The surface that the binder covered on this lipocalin-like protein from Arcicella was made up of several β-strands, a neighbouring helical stretch and the loops around them. The binder was an antibody Fv, with VH and VL each numbered sequentially. None of these antibodies was ever made or assayed, so every structure and outcome here is a prediction.

Target: MTRTKLLIILILSLGIFSCAKDSSTDPAVNKTEAIKSTEWVVDGFTTADNTPIDPALFAGDAKFINQLTYIFENTGTVRSYDKISKQPAAYGTWGLSESDTKLDINIQGFKGTFGVIELSKQKMILRNNIKYNNTEIPVNMVFLPLK

Starting Fv: VH: DVQLQESGPSLVKPSQTLSLTCSVTGDSVTKDLYSWIRKFPGNRLEYMGYVLNDDLINYNPSLKSRISITRDTSKNQYYLDLNSVTTEDTATYYCANWDFDYWGQGTLVTVSA VL: DIVLTQSPATLSVTPGNSVSLSCRASQSVNFYLHWYQQKSHESPRLLIKFFDVLESGIPSRFSGSGSGTDFTLSINSVETEDFGMYFCQQNYAGTYTFGGGTKLEIK

This is the structural model for those sequences.
């Protein structure tokens, strides 16, 4: 009498590929052309190791970044639009600095100097340090083209 | 750290052009925008307009036919010209940055014969 | 034009008491509503941006609330330094207007 044990193999496909290109080390990418190429919308926030963060954990101006889209122009002007109504919201300035490793932004609701982790025509990742329990932790803002 | 100072005449005759200068000092001036706001007798505030990067001008529609805002970035100065003034243009004039967290002290301009 | 109506026009208060100042918009301004203080012979000072975000360096006794068309600035335990004019301002859809102001004065 042969007993056959059925092995149920649960295949958990971890199809999570974090293929983040560090565009700051790719000299073939023109970051100025990339940032101007599309209207940008926030896709989310992550830790430096790409763990999602609930944006409700951020006080102040950061809660409004999710509600806007951004267009970066040749003249160093950045414009924001309400994501739902499509109405213009604000105008400001932008520029790349420190050999294109930093993005300086001065627009209502989105102001600071951000580390450029990735900047291509398909994706923009900006990093800022957030104070938490007297320790600064890096947080990524992930932008995608508006469809 | 950013400081703004309005300057210009305190008295202007009707039908003339009111011309003011905003002088800006501090470590952020080249990356910011500056606008003009005025406060009438009776405490009503009115946004007048700004200029952004020579390419973009935003004027209050009620002033659009009479107003010009220009800048000289080499001097960190911004200018207001308001043409064909009347006594109703008597106000305290302020320059401020675009999100209004830095303001000048204001300058009172009286329009009278 | 988006009209902002502030009420009351004048509010008398004894220091230590709390007050609320109203700003009503003629149409929705979403979250694009800001509050300023102006003391006599001084320039306006930003207090609250985006209706409820406290500006850096502003005391925590100030707070904002509201939505869409109805907004409130609250001052908990008013101090003698708080009296002066208070203005709301909107910048929805590329337009910029101010309310008529509320005068906060010592009773």

The starting Fv, which the modelling could not place reliably on the target, served as the first lead.

Round 1 tried VH Asp55Arg + VH Trp98Phe and came out behind in the prediction. The edits reversed a charge in CDR-H2 and shrank an aromatic side chain in CDR-H3. Neither version docked convincingly, so contacts could not explain the loss.

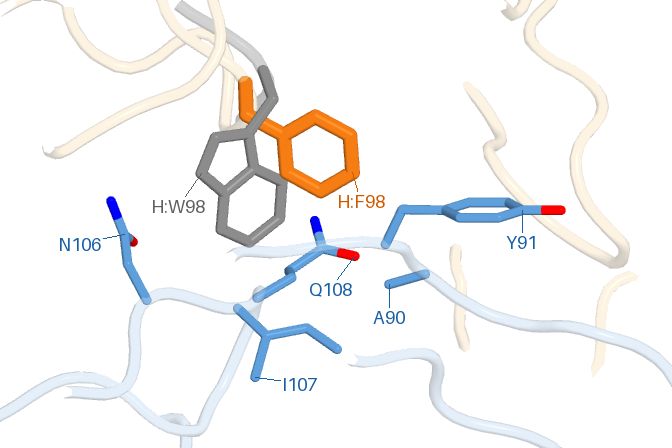
VH Trp98Phe near target Tyr91, Asn106 and Gln108, with the old side chain gray, the new one orange and the target's residues blue. Only one of the repeated predictions is pictured each time, with dashes for its possible hydrogen bonds; a bond that most other predictions lack is treated as absent in the text.

In round 2, VH Asp55Glu + VL Phe50Asn was disfavored by the calculation. One edit lengthened an acid, and the other replaced a CDR-L2 ring with a small polar amide. The binding mode remained uncertain.

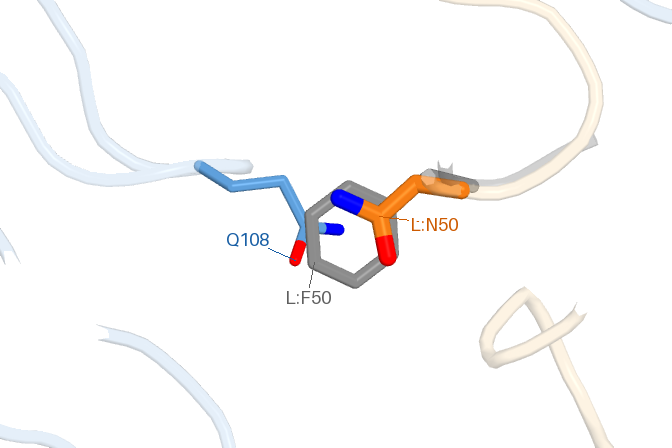
VL Phe50Asn beside target Gln108, with the old binder laid onto the new pose.

Round 3, VL Tyr32Phe + VL Gly94Leu, was inferior by the score. It removed a hydroxyl from CDR-L1 and put a branched side chain on a flexible CDR-L3 position, again without yielding a trustworthy complex.

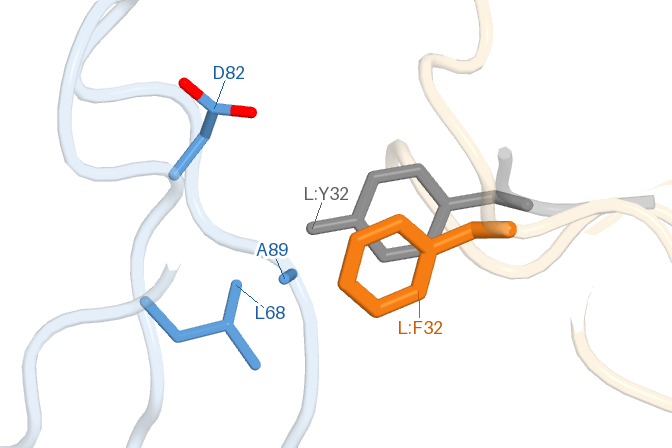
VL Tyr32Phe with target Leu68, Asp82 and Ala89.

Round 4 paired VH Asp32Ser + VH Asp99Thr and was predicted to bind more weakly. Trading acids for neutral hydroxyls in CDR-H1 and CDR-H3 left the placement unresolved, and the starting Fv remained the current lead.

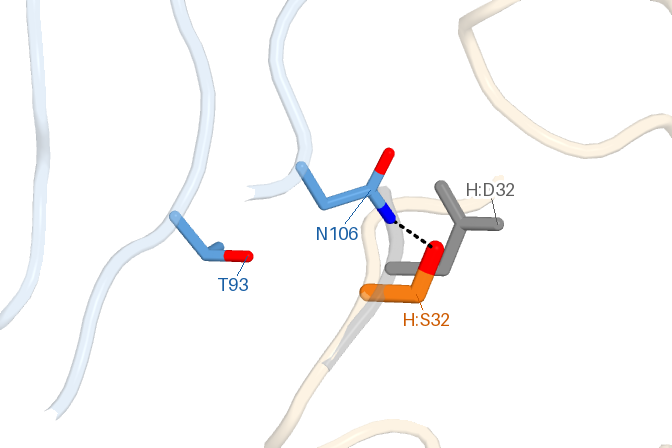
VH Asp32Ser with target Thr93 and Asn106.

In round 5, VH Lys31Arg + VL Phe51Tyr came out ahead in the prediction and became the current lead. A well-defined complex now appeared. VH Arg31 in CDR-H1 made backbone hydrogen bonds with the target's Thr93 and Asn106, while VL Tyr51 in CDR-L2 rested against the target's helical Phe64. These conservative edits may have steadied separate parts of the interface, but their contributions could not be separated.

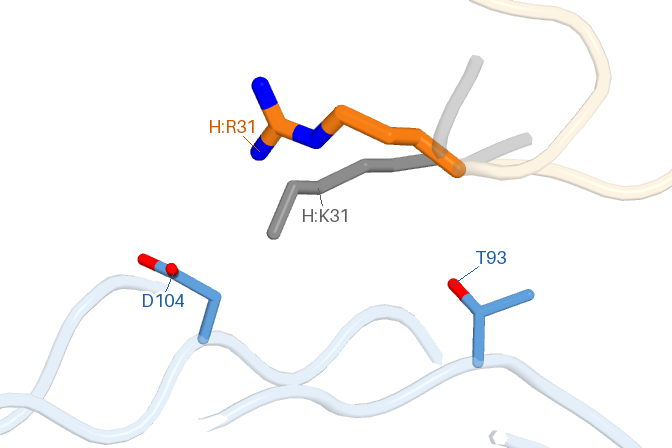
VH Lys31Arg with target Thr93 and Asp104.

Round 6, VL Tyr32Lys + VL Tyr92Thr, was strongly disfavored by the calculation. VL Tyr32 had covered the target's Leu68 and Ala89, and VL Tyr92 had hydrogen-bonded to its Ser85. The variant had no dependable pose. A charged lysine probably suited that nonpolar patch poorly, and threonine may have lacked tyrosine's reach.

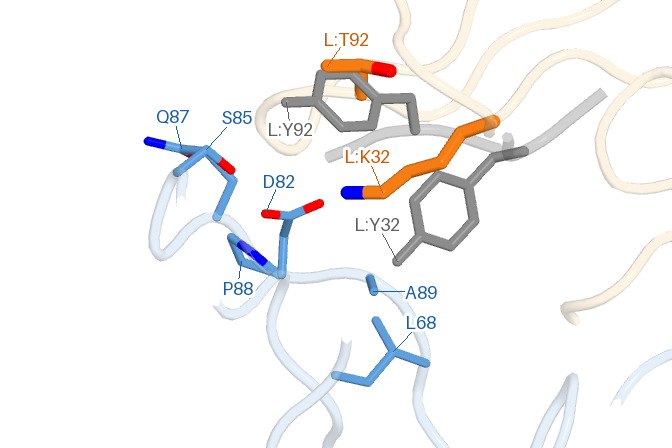
VL Tyr32Lys + VL Tyr92Thr with target Leu68, Asp82, Ser85 and Ala89.

Round 7 introduced VL Phe31Tyr + VL Phe50Trp, which was predicted to bind much more weakly. Both phenylalanines had leaned on the target's Phe64, with VL Phe31 also meeting Gln67 and VL Phe50 meeting Gln108 and Gly109. Although both replacements were aromatic, the docking became uncertain, perhaps because this snug cluster had no room for an extra hydroxyl or a larger ring system.

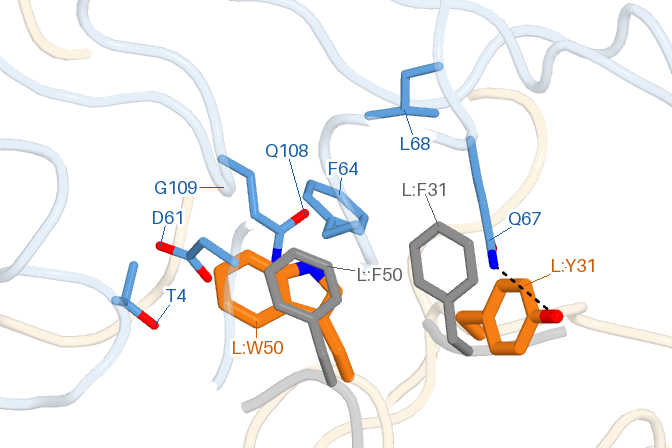
VL Phe31Tyr + VL Phe50Trp around target Phe64, Gln67, Gln108 and Gly109.

In round 8, VH Leu52Gly + VL Ala93Val fell behind in the prediction. VH Leu52 had packed against the target's Thr77. VL Ala93 had touched its Gln87 and shared a main-chain hydrogen bond with Pro88. The variant could not be placed reliably; glycine may have left a gap, or valine may have crowded the close approach of the backbones.

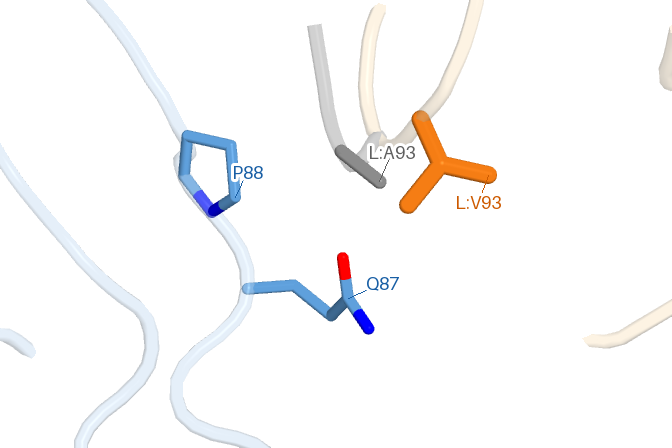
VL Ala93Val near target Gln87 and Pro88, with the variant laid onto the earlier design's pose.

Round 9, VH Leu56Ala + VL Asp52Gly, was about level by the score and was not kept. VH Leu56 had lain against the target's Thr77 and Tyr91, and VL Asp52 had formed a salt bridge with its Lys63. Neither replacement held a lasting contact, and VH Arg31 lost its bond to Asn106. However, VH Tyr50 gained packing on the target's Tyr91 and VL Tyr32 on its Asp82, which may have offset the losses.

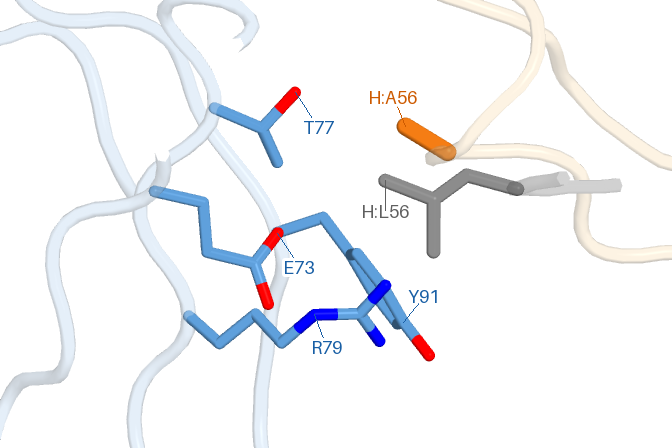
VH Leu56Ala with target Thr77, Arg79 and Tyr91.

In round 10, VL Asp52Ser + VL Gly94Met was predicted to bind far more tightly and became the current lead. VL Ser52 replaced the salt bridge to the target's Lys63 with a hydrogen bond. VL Gly94 had offered only a main-chain hydrogen bond to Pro88, whereas methionine stretched across the target's Pro88, Ala89, Ala90 and Tyr91. VH Tyr50 also came to rest on Tyr91. Burying this largely nonpolar stretch under a flexible side chain was a plausible source of the gain, although neither edit was tried alone.

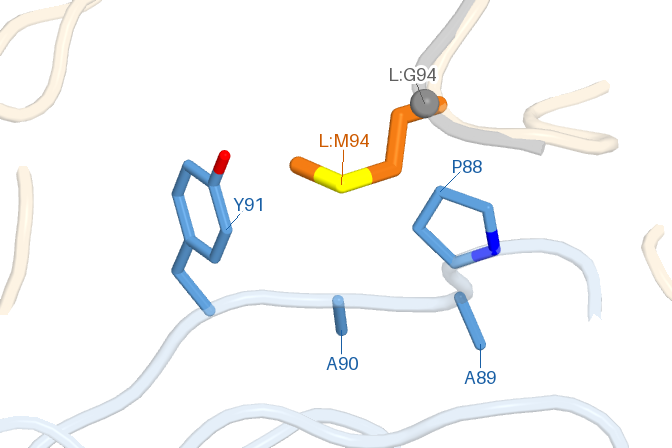
VL Gly94Met with target Pro88, Ala89, Ala90 and Tyr91.

Round 11, VH Asp99Gly + VL Met94Leu, was greatly inferior by the score, and the pose became unreliable. Glycine removed the acid that had paired with the target's Lys111, while branched leucine may have fitted the stretch from Pro88 to Tyr91 less well than methionine. Leucine here and removal of that acid had each appeared in an earlier losing pair, so both remained suspect.

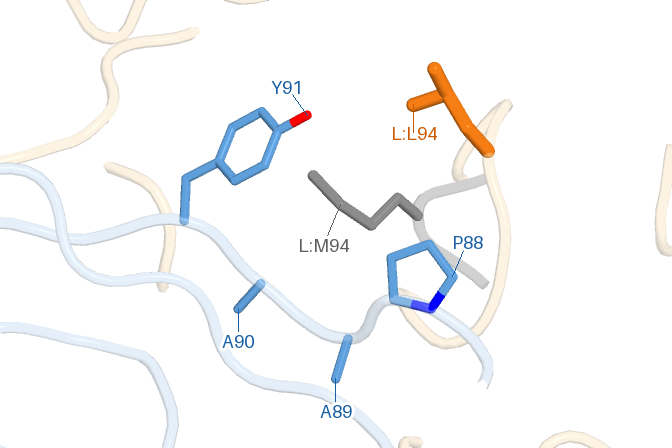
VL Met94Leu against target Pro88 to Tyr91, with the variant laid onto the earlier design's pose.

In round 12, VH Arg31Ser + VL Asn91Ser came out far behind in the prediction. VH Arg31 had made backbone hydrogen bonds with the target's Thr93 and Asn106, and VL Asn91 had hydrogen-bonded to its Gln108. No clear binding mode survived. Serine can also form hydrogen bonds, but may have been too short to stand in for the VL amide.

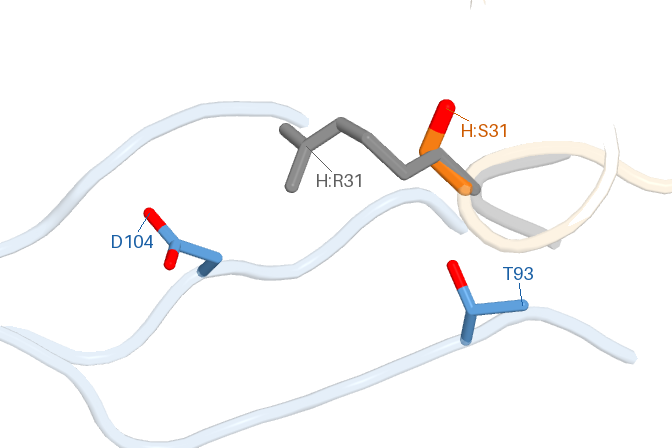
VH Arg31Ser with target Thr93 and Asp104.

Round 13 brought VH Leu56Ile + VL Asn30Ser, which was favored by the calculation and became the current lead. Isoleucine kept leucine's packing on the target's Thr77 and Tyr91. VL Ser30 only grazed the target's Asp82, to which asparagine had hydrogen-bonded, but VL Tyr32 now packed against that acid. The smaller serine may have made room for the ring, or isoleucine may have fitted more closely; the contacts did not settle which.

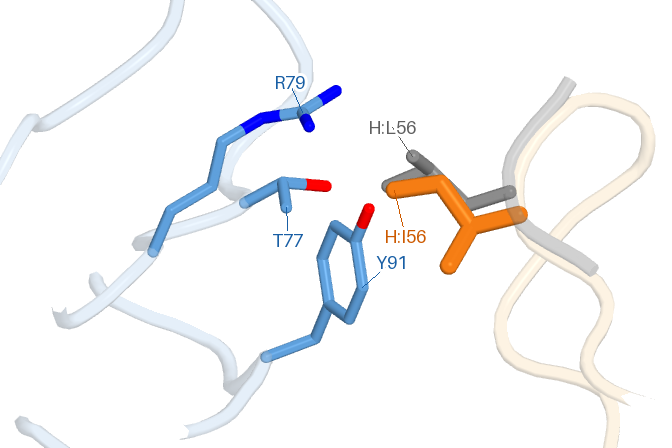
VH Leu56Ile with target Thr77, Arg79 and Tyr91.

Round 14, VH Asp32Asn + VL Thr95Lys, left predicted binding essentially unchanged and was set aside. VH Asn32 preserved the hydrogen bond to the target's Asn106, and neither residue at VL 95 engaged the target consistently. VL Tyr92 regained a hydrogen bond to the target's Ser85, with no evident benefit.

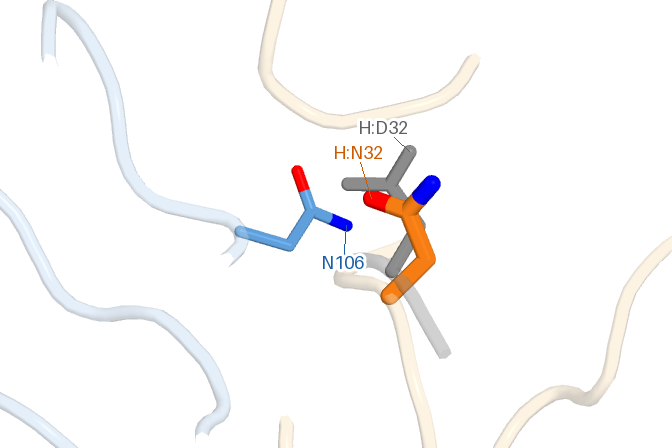
VH Asp32Asn beside target Asn106.

In round 15, VH Asp32Asn + VH Asn58Asp also tied with the current lead in the prediction and was not adopted. The bond to the target's Asn106 persisted, while VH 58 made no stable contact in either form. Together with round 14, this suggested that the bond from VH 32 did not depend on a negative charge.

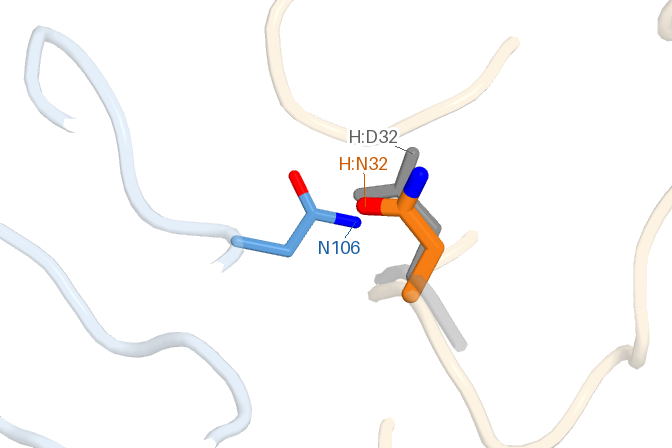
VH Asp32Asn with target Asn106.

Round 16, VH Thr30Ala + VL Asn91Ser, was heavily disfavored by the calculation and could not be docked with confidence. VH Thr30 had merely brushed the target's Thr93, whereas VL Asn91 had hydrogen-bonded to its Gln108. Since VL Asn91Ser had now accompanied a large loss with two different partners, it was the likelier cause.

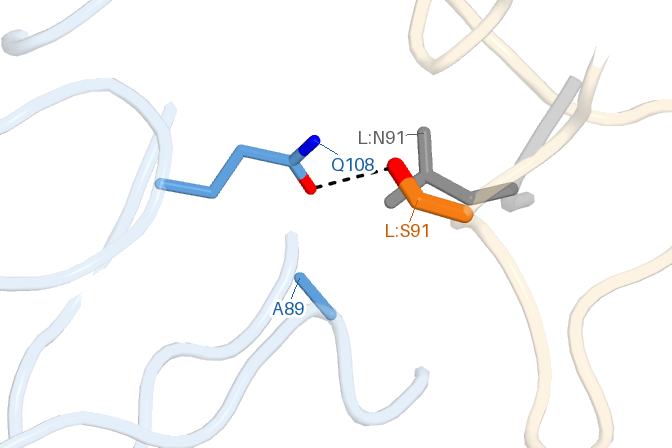
VL Asn91Ser with target Ala89 and Gln108.

In round 17, VH Asn53Gln + VL Phe31Thr was predicted to bind far more weakly, with no settled pose. VH Asn53 had only skimmed the target's Thr75 and Thr77, but VL Phe31 had packed against its Phe64 and Gln67. Threonine probably could not fill the ring's place, although the longer glutamine may also have interfered. Neither this substitute nor the earlier tyrosine had improved on phenylalanine in the pairs tried.

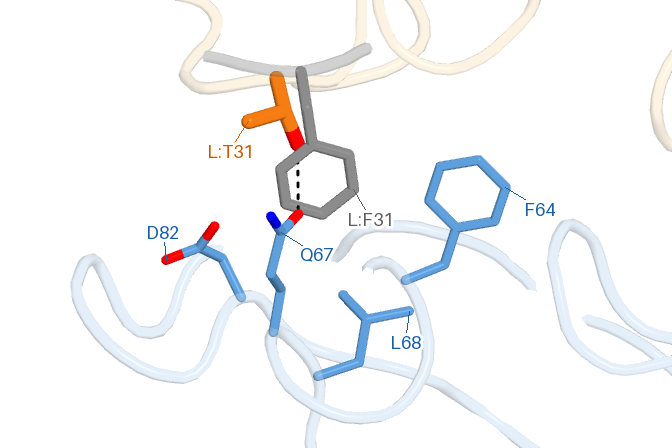
VL Phe31Thr with target Phe64, Gln67, Leu68 and Asp82.

The best design overall came from round 13 and carried VH Lys31Arg + VH Leu56Ile + VL Asn30Ser + VL Phe51Tyr + VL Asp52Ser + VL Gly94Met. It was far superior to the starting Fv by the score, and its interface was modelled with confidence.

Final Fv: VH: DVQLQESGPSLVKPSQTLSLTCSVTGDSVTRDLYSWIRKFPGNRLEYMGYVLNDDIINYNPSLKSRISITRDTSKNQYYLDLNSVTTEDTATYYCANWDFDYWGQGTLVTVSA VL: DIVLTQSPATLSVTPGNSVSLSCRASQSVSFYLHWYQQKSHESPRLLIKFYSVLESGIPSRFSGSGSGTDFTLSINSVETEDFGMYFCQQNYAMTYTFGGGTKLEIK

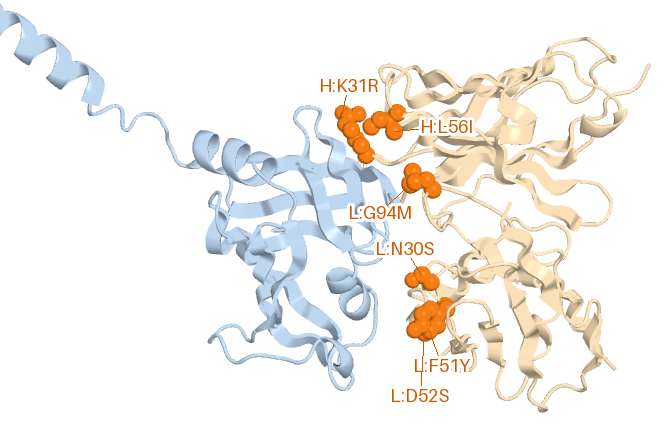
The whole final complex, with the target pale blue, the binder pale orange and the side chains that differ from the start as orange spheres.

Taken together, the predictions favored a binder that covered the target's nonpolar surfaces with closely fitted side chains. Around the target's Phe64, this meant VL Phe31, Phe50, Tyr51 and Val53, with VL Tyr32 over nearby Leu68, Asp82 and Ala89. The target's stretch from Pro88 to Tyr91 suited a small VL Ala93 followed by the long, flexible VL Met94. Its Thr77 and Tyr91 took aliphatic residues from VH Leu33, Leu52 and Ile56, and VH Trp98 covered its Ala90 and Gln108.

The favored polar contacts included hydrogen bonds from VL Asn91 and His34 to the target's Gln108, and from VH Arg31 to its Thr93 and Asn106, with either aspartate or asparagine at VH 32. VH Asp99 paired with the target's Lys111 and VL Lys49 with its Asp61, while a neutral serine at VL 52 sufficed for its Lys63.

With the caveat that every edit was tried in a pair, the predictions argued against resizing the rings at VL 31 and 50, replacing VL Tyr32, putting leucine at VL 94, shortening VL Asn91 or removing the acid at VH 99.